A tryptophan on a strand, next to a proline-bearing loop and close to a group of helices, is the landmark of this site on the molybdopterin synthase catalytic subunit from Alphaproteobacteria. The binder is a nanobody, numbered sequentially along its chain. All structures and binding effects here are predictions from computer-built interfaces, and none is measured.

Target sequence: MAVSVKVQTERFDAGALLDALTGRDSSCGAVASFTGQVRGGDDLVALELEHYPGVTEQALGRIADEAVRRWSLGEAVIIHRVGRMAVGEPIVFVGASAPHRRAALEATSFMIDILKTQAPFWKREHTSSGSHWVEPRPGDDEAASAWLAGEKESTA

Starting nanobody: EVQLQASGGGFVQPGGSLRLSCAASGSGSIPDNVGWFRQAPGKEREFVSAILELFGPRSYYADSVKGRFTISRDNSKNTVYLQMNSLRAEDTATYYCAPIGGYTSRGDYRYWGQGTQVTVSS

This is the structural model for those sequences.
Amino acid sequence: MAVSVKVQTERFDAGALLDALTGRDSSCGAVASFTGQVRGGDDLVALELEHYPGVTEQALGRIADEAVRRWSLGEAVIIHRVGRMAVGEPIVFVGASAPHRRAALEATSFMIDILKTQAPFWKREHTSSGSHWVEPRPGDDEAASAWLAGEKESTA
Amino acid sequence: EVQLQASGGGFVQPGGSLRLSCAASGSGSIPDNVGWFRQAPGKEREFVSAILELFGPRSYYADSVKGRFTISRDNSKNTVYLQMNSLRAEDTATYYCAPIGGYTSRGDYRYWGQGTQVTVSS
Repeated sequence: MAVSVKVQTERFDAGALLDALTGRDSSCGAVASFTGQVRGGDDLVALELEHYPGVTEQALGRIADEAVRRWSLGEAVIIHRVGRMAVGEPIVFVGASAPHRRAALEATSFMIDILKTQAPFWKREHTSSGSHWVEPRPGDDEAASAWLAGEKESTA
Repeated sequence: EVQLQASGGGFVQPGGSLRLSCAASGSGSIPDNVGWFRQAPGKEREFVSAILELFGPRSYYADSVKGRFTISRDNSKNTVYLQMNSLRAEDTATYYCAPIGGYTSRGDYRYWGQGTQVTVSS
């Protein structure tokens, strides 16, 4: 299949994932990837994620499938971690192979923007003063809405 | 900030049916992605069902309720429903509805409202 999605507690090797996308399809002149990691600040010690087994994986699959459809990708990959992750640890790898650079870059951006607001996870921050559940950030919703609005308009 | 409120619970005999409703508190709009959860006394809250509007609506169910429960949305009423059929004693719990979405999904029960009690007893 053109889509590979996994939710796991284990650390992934982003370099190996990128290598696996490279050179697999001679019709694809571009490969793009994104790695999200735990950003420090405000005395953050760790990020903890939980998912809804089965549901989260299917939602991520739908995001990747839509990216393949919209940009005619060769492959789309989403590997996402759950569990407790210290500052600096990787959270997510998103990768896309495509005929040309714009498609690879746009599809990668689309997948990360959508999954951040649409794929079901529960998120908790662990700080030196305690643990608390995370509030949404305004920019995340706006990025996702722009992609979703375009899709709605194109199907009209 | 949208907080959701579940309603429609009650007492019912085994094999009976109830329909729960989930609506936004105040004048807010119900979000695209909504989940139903339940908590029995002495247990952790567990996932029951969800409806996600990601590239078209899709419904999800815990294995324990598949075939018996149906989640649906009525945008004209700004409401998500959980139709519960063939109820069993083990379905007895307080039911909650909450937004679901990305890293922003809330596990903090204080934002899930009071819930609605469903009691299945002969």

That tryptophan is target W122. The nanobody lays CDR3 along it and the preceding loop, while CDR2 meets the helices around target R62. Each variant is built on the incumbent, the best design so far, and compared with it.

The first variant is R58F+S105N. In CDR2, R58 lies against the like-charged target R62; in CDR3, S105 touches target W122 and hydrogen-bonds to the F121 backbone. The pair scores above the start and becomes the incumbent. F58 covers target Q58, A59 and R62, and N105 hydrogen-bonds to the backbone of target W133 and V134. Relief of charge repulsion is a plausible reason, though either substitution could contribute.

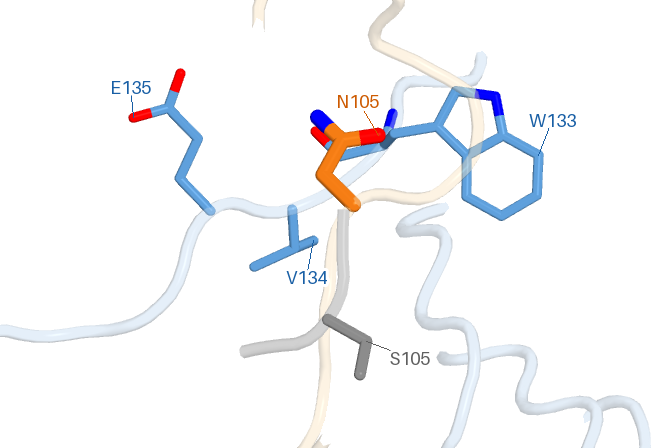
S105N near target W133, V134 and E135, with the old side chain gray, the new one orange and target residues blue. Here and below, any dashes link polar atoms that lie close in one sampled model; the discussion ignores those that don't recur across predictions.

T104N replaces a CDR3 threonine that now makes backbone hydrogen bonds with target F121 and K123. It scores level with the incumbent and is not kept. N104 gives up those bonds and rests on target P136, suggesting that the loop has comparable ways to sit.

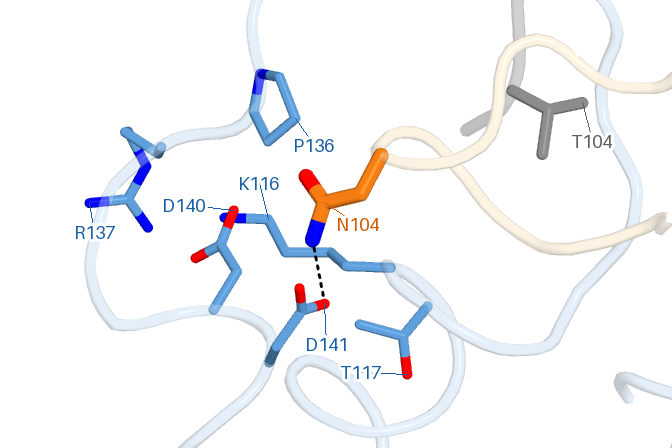
T104N with target K116, T117, P136 and R137.

I100L rearranges a CDR3 side chain that leans on target Y52. The result is a tie, so isoleucine stays. Leucine reaches the same tyrosine, apparently trading like for like.

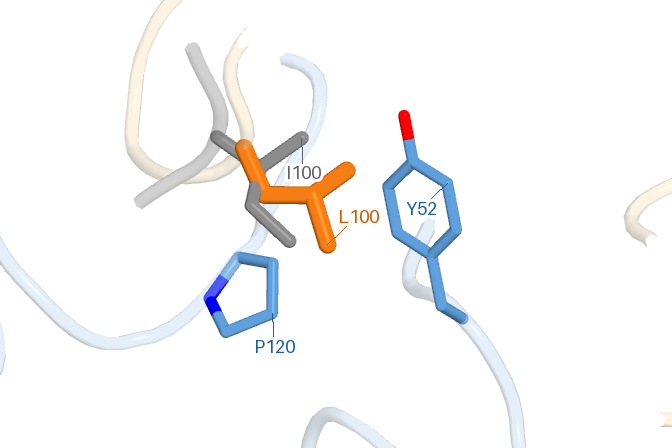
I100L beside target Y52 and P120.

T104M returns to the threonine bonded to target F121 and K123. Again the incumbent holds on a draw. Methionine preserves the bonds between backbones and adds contact with target W122, to no evident benefit.

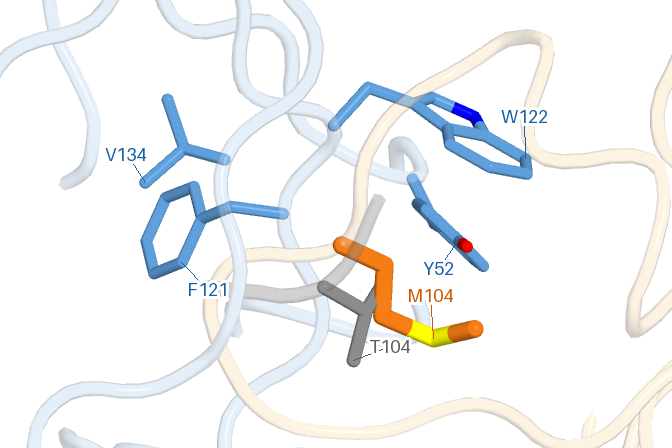
T104M among target Y52, F121, W122 and V134.

Next comes F55L+F58W+G101R+D108N. Binder F55 nestles among target I63, E66, F110, I114 and L148, and F58 covers the helix at target A59. In CDR3, G101 skims the target loop around P120, and D108 sits near the like-charged E135. This combination scores below the incumbent. L55 no longer reaches target F110, I114 or L148, while W58 adds V55, and R101 and N108 make little contact. An underfilled hydrophobic pocket may be responsible, but the substitutions cannot be separated.

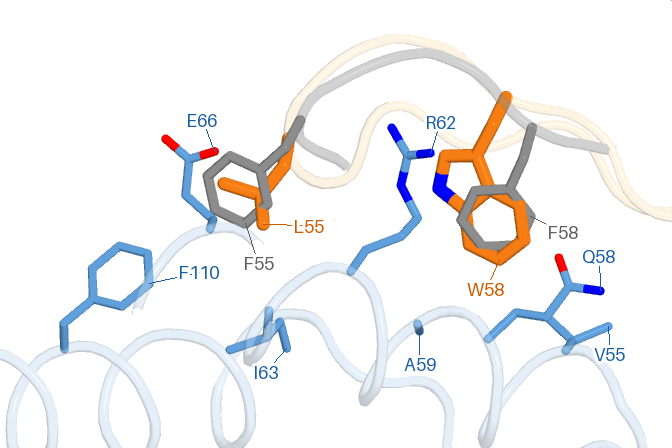
F55L and F58W against target V55, A59, R62, I63 and F110.

R106P puts a rigid ring where a CDR3 arginine touches target W122. It scores neither above nor below the incumbent and is set aside. Proline touches W122 too, so the positive charge seems dispensable here.

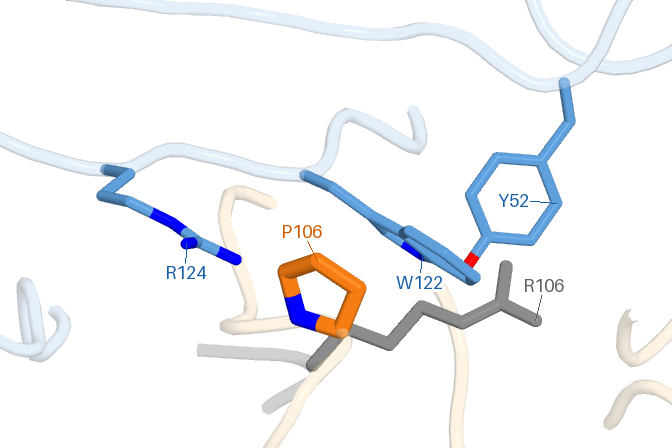
R106P near target Y52, W122 and R124.

L52F+P57S+G101Y+T104N alters both loops. Binder L52 only grazes target V55, A59 and Q118, P57 grazes R62, G101 skims the P120 loop, and T104 bonds to F121 and K123. Scoring above the incumbent, this variant takes its place. F52 settles on target V55 and P120, and the S57 backbone hydrogen-bonds to R62. Y101 makes little contact and N104 moves to target P136, which points to CDR2 as the likelier source of the gain.

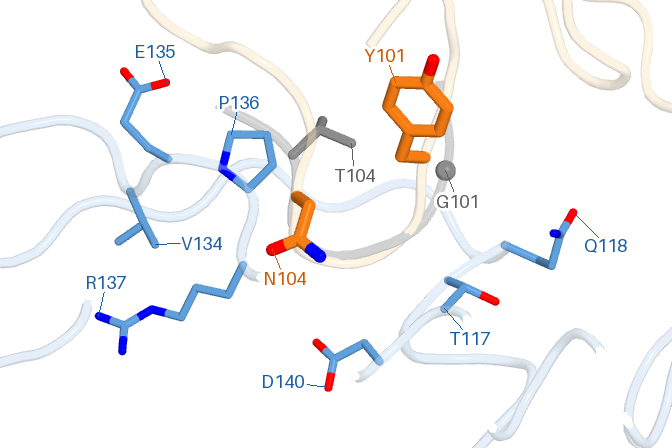
T104N and G101Y with target T117, Q118, P136 and R137.

In F52L+L54I+F58R+G107R, the outgoing F52 contacts target V55 and P120, L54 contacts A59, R62, I63 and Q118, and F58 lies over the same helix. G107, in CDR3, brushes target W122 and W133. The variant scores below the incumbent. L52 loses its packing, I54 retains only target Q118, and R58 again crowds the positive R62. R107 forms a salt bridge with target E50, but that probably cannot repay the losses in CDR2.

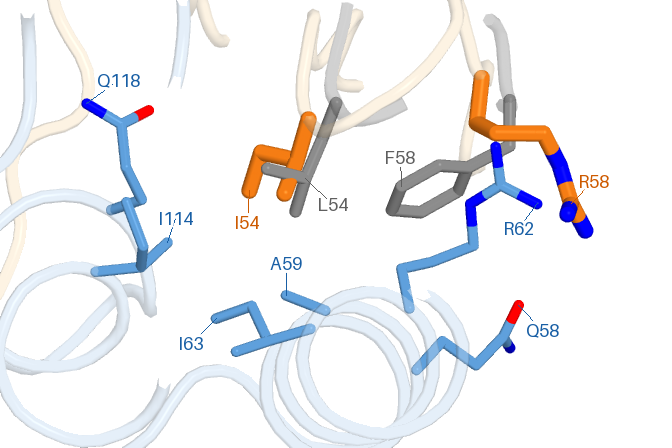
L54I and F58R beside target Q58, A59, R62, I63 and Q118.

Y103R exchanges a CDR3 tyrosine that hydrogen-bonds to target H80, pairs backbones with K116, and fits against L115 and F121. On its own, it scores below the incumbent. Arginine is left with a glancing contact to target F121. A flexible cation likely suits this partly hydrophobic, lysine-flanked recess less well than a ring with a hydroxyl.

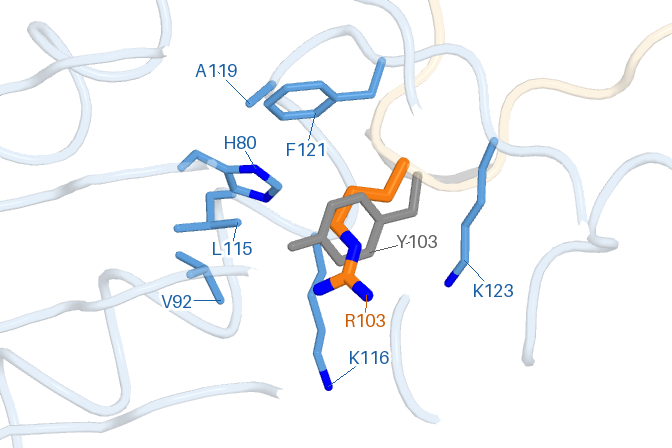
Y103R with target H80, L115, K116, F121 and K123.

Y101G+N104T reverses two earlier substitutions, removing a tyrosine that skims the target's P120 loop and an asparagine resting on P136. The scores are about even, and the incumbent stands. G101 remains peripheral, while T104 regains a backbone bond to target F121. The earlier gain therefore appears to belong to L52F and P57S, singly or together.

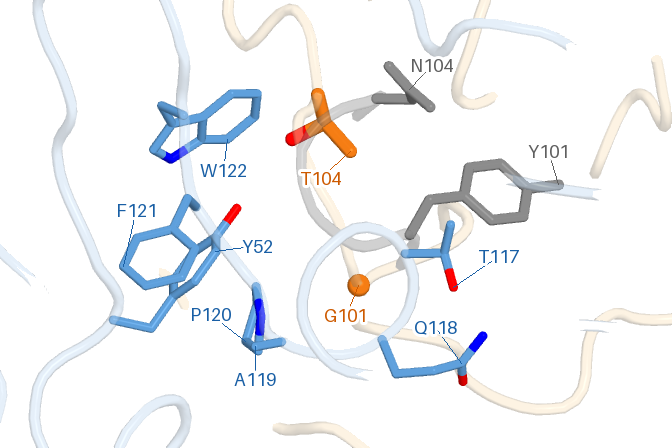
N104T and Y101G along target T117, P120, F121 and W122.

N33Y+N105I replaces two asparagines. N33, in CDR1, hydrogen-bonds to target Q118, and N105 now bonds to the F121 backbone while touching W122. This one scores far below the incumbent. Y33 bonds to the backbone of target Q118 instead, and I105, whose side chain cannot hydrogen-bond, shifts to P136. Binder S57 also loses its bond to target R62. Either substitution might be unsettling the fit.

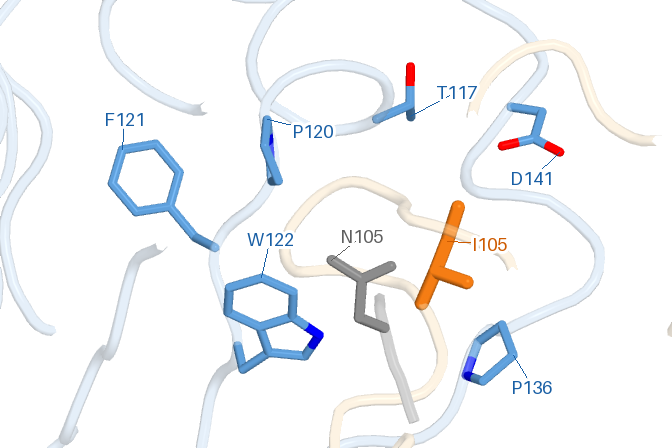
N105I near target F121, W122 and P136.

I100L reappears in the newer background, where isoleucine rests on target P120. This time it scores above the incumbent and is carried forward. Leucine contacts target W122, as does the framework's F37, and the R106 backbone gains a hydrogen bond to it. Binder F52 also reaches target A59. Leucine's shape seems to help only once its surroundings have changed, given the earlier tie.

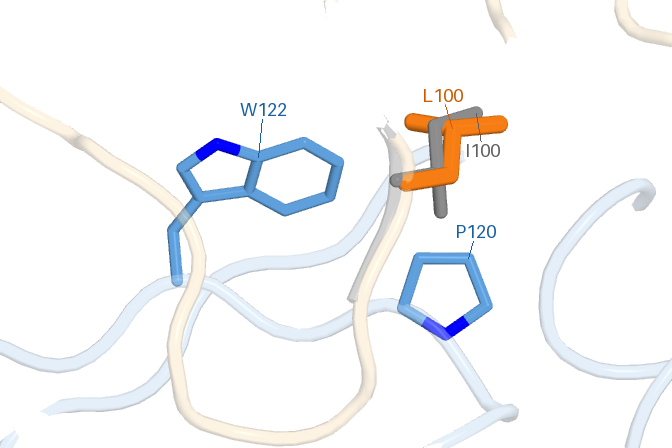
I100L beside target P120 and W122.

F55W+N105L changes the phenylalanine in the pocket at target F110 and the asparagine bonded to the F121 backbone. Together they score far below the incumbent. W55 keeps the pocket contacts and adds a hydrogen bond to target E151, while L105 lies on P120, F121 and W122 without its predecessor's bond. Losing that bond could be costly, as with N105I, although tryptophan's bulk is also a suspect.

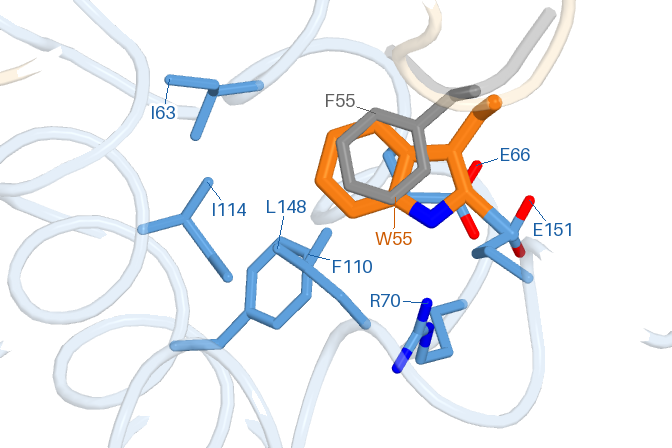
F55W among target I63, E66, F110, I114, L148 and E151.

N104I swaps out the asparagine on target P136. Its score falls below the incumbent's. Isoleucine leaves P136 and only brushes target F121 and K123. Threonine, asparagine and methionine each found either P136 or backbone partners, so having neither may be the problem.

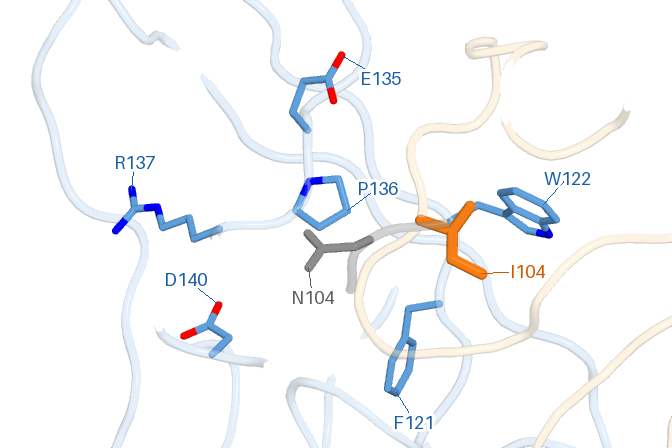
N104I with target F121, W122, E135 and P136.

Y103R+G107K combines replacement of the tyrosine bonded to target H80 with replacement of the glycine brushing W122 and W133. The score lands far below the incumbent's. K107 makes a salt bridge with target E50, but R103 hardly engages, and binder F37 and L100 lose target W122. The tyrosine's removal probably explains part of the drop, since it was costly alone.

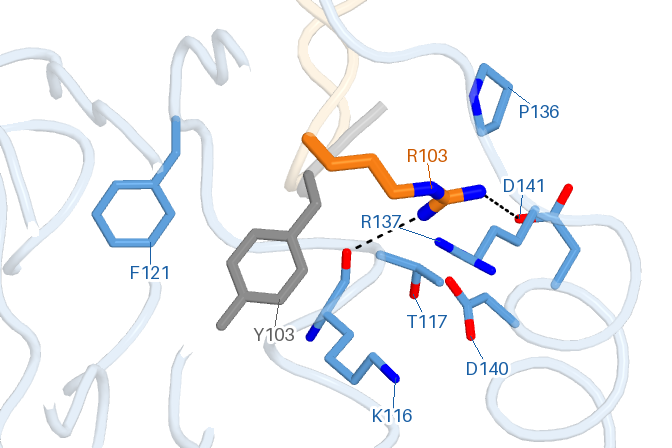
Y103R near target K116, T117, F121 and P136.

F55Y+G56N adds a hydroxyl to the ring in the target's F110 pocket and a side chain to the neighboring glycine, which grazes target R62. It scores far below the incumbent. Y55 loses target I63, I114 and the backbone bond to R62, and N56 gains nothing. The hydroxyl may resist burial, or the CDR2 turn may need glycine's flexibility.

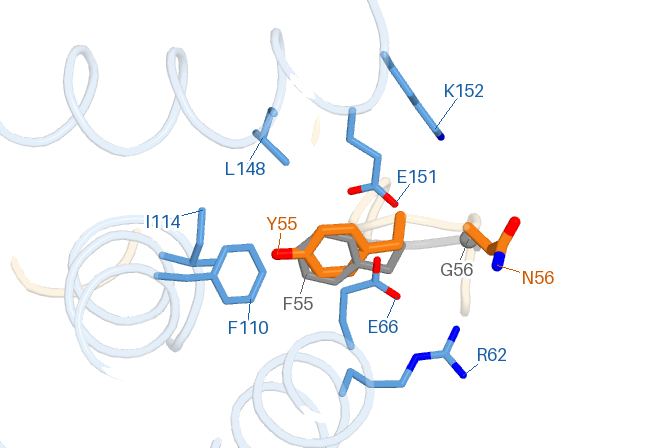
F55Y and G56N with target R62, E66, F110, I114 and L148.

The best design overall carries L52F+P57S+R58F+I100L+G101Y+T104N+S105N. It scores far above the start, and its interface is predicted with confidence.

Final nanobody: EVQLQASGGGFVQPGGSLRLSCAASGSGSIPDNVGWFRQAPGKEREFVSAIFELFGSFSYYADSVKGRFTISRDNSKNTVYLQMNSLRAEDTATYYCAPLYGYNNRGDYRYWGQGTQVTVSS

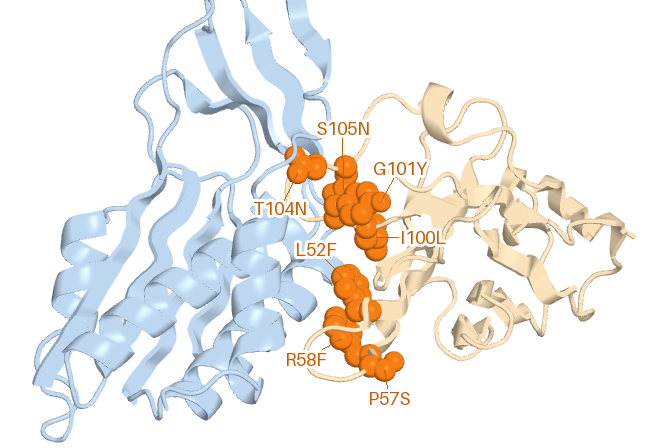
The final complex, with the target pale blue, the binder pale orange and side chains that differ from the start as orange spheres.

The predictions favor a CDR2 that covers the target's helices with hydrophobic side chains: phenylalanine at binder positions 52, 55 and 58, and leucine at 54. Target R62 is best met with backbone hydrogen bonds from binder positions 55 and 57, with no positive charge at 58. Every variant that replaces F55 scores lower, though each includes other substitutions.

In CDR3, the clearest preference is for tyrosine over arginine at 103, reaching target H80. Leucine at 100 suits target W122 in the final setting, and a small polar residue at 105 can hydrogen-bond to the target backbone. Binder positions 101, 104 and 106 look more tolerant, apart from isoleucine at 104. On evidence from combined substitutions, the predictions also discourage hydrophobic residues at 105, replacing binder N33 or G56, and giving up packing elsewhere for a salt bridge to target E50.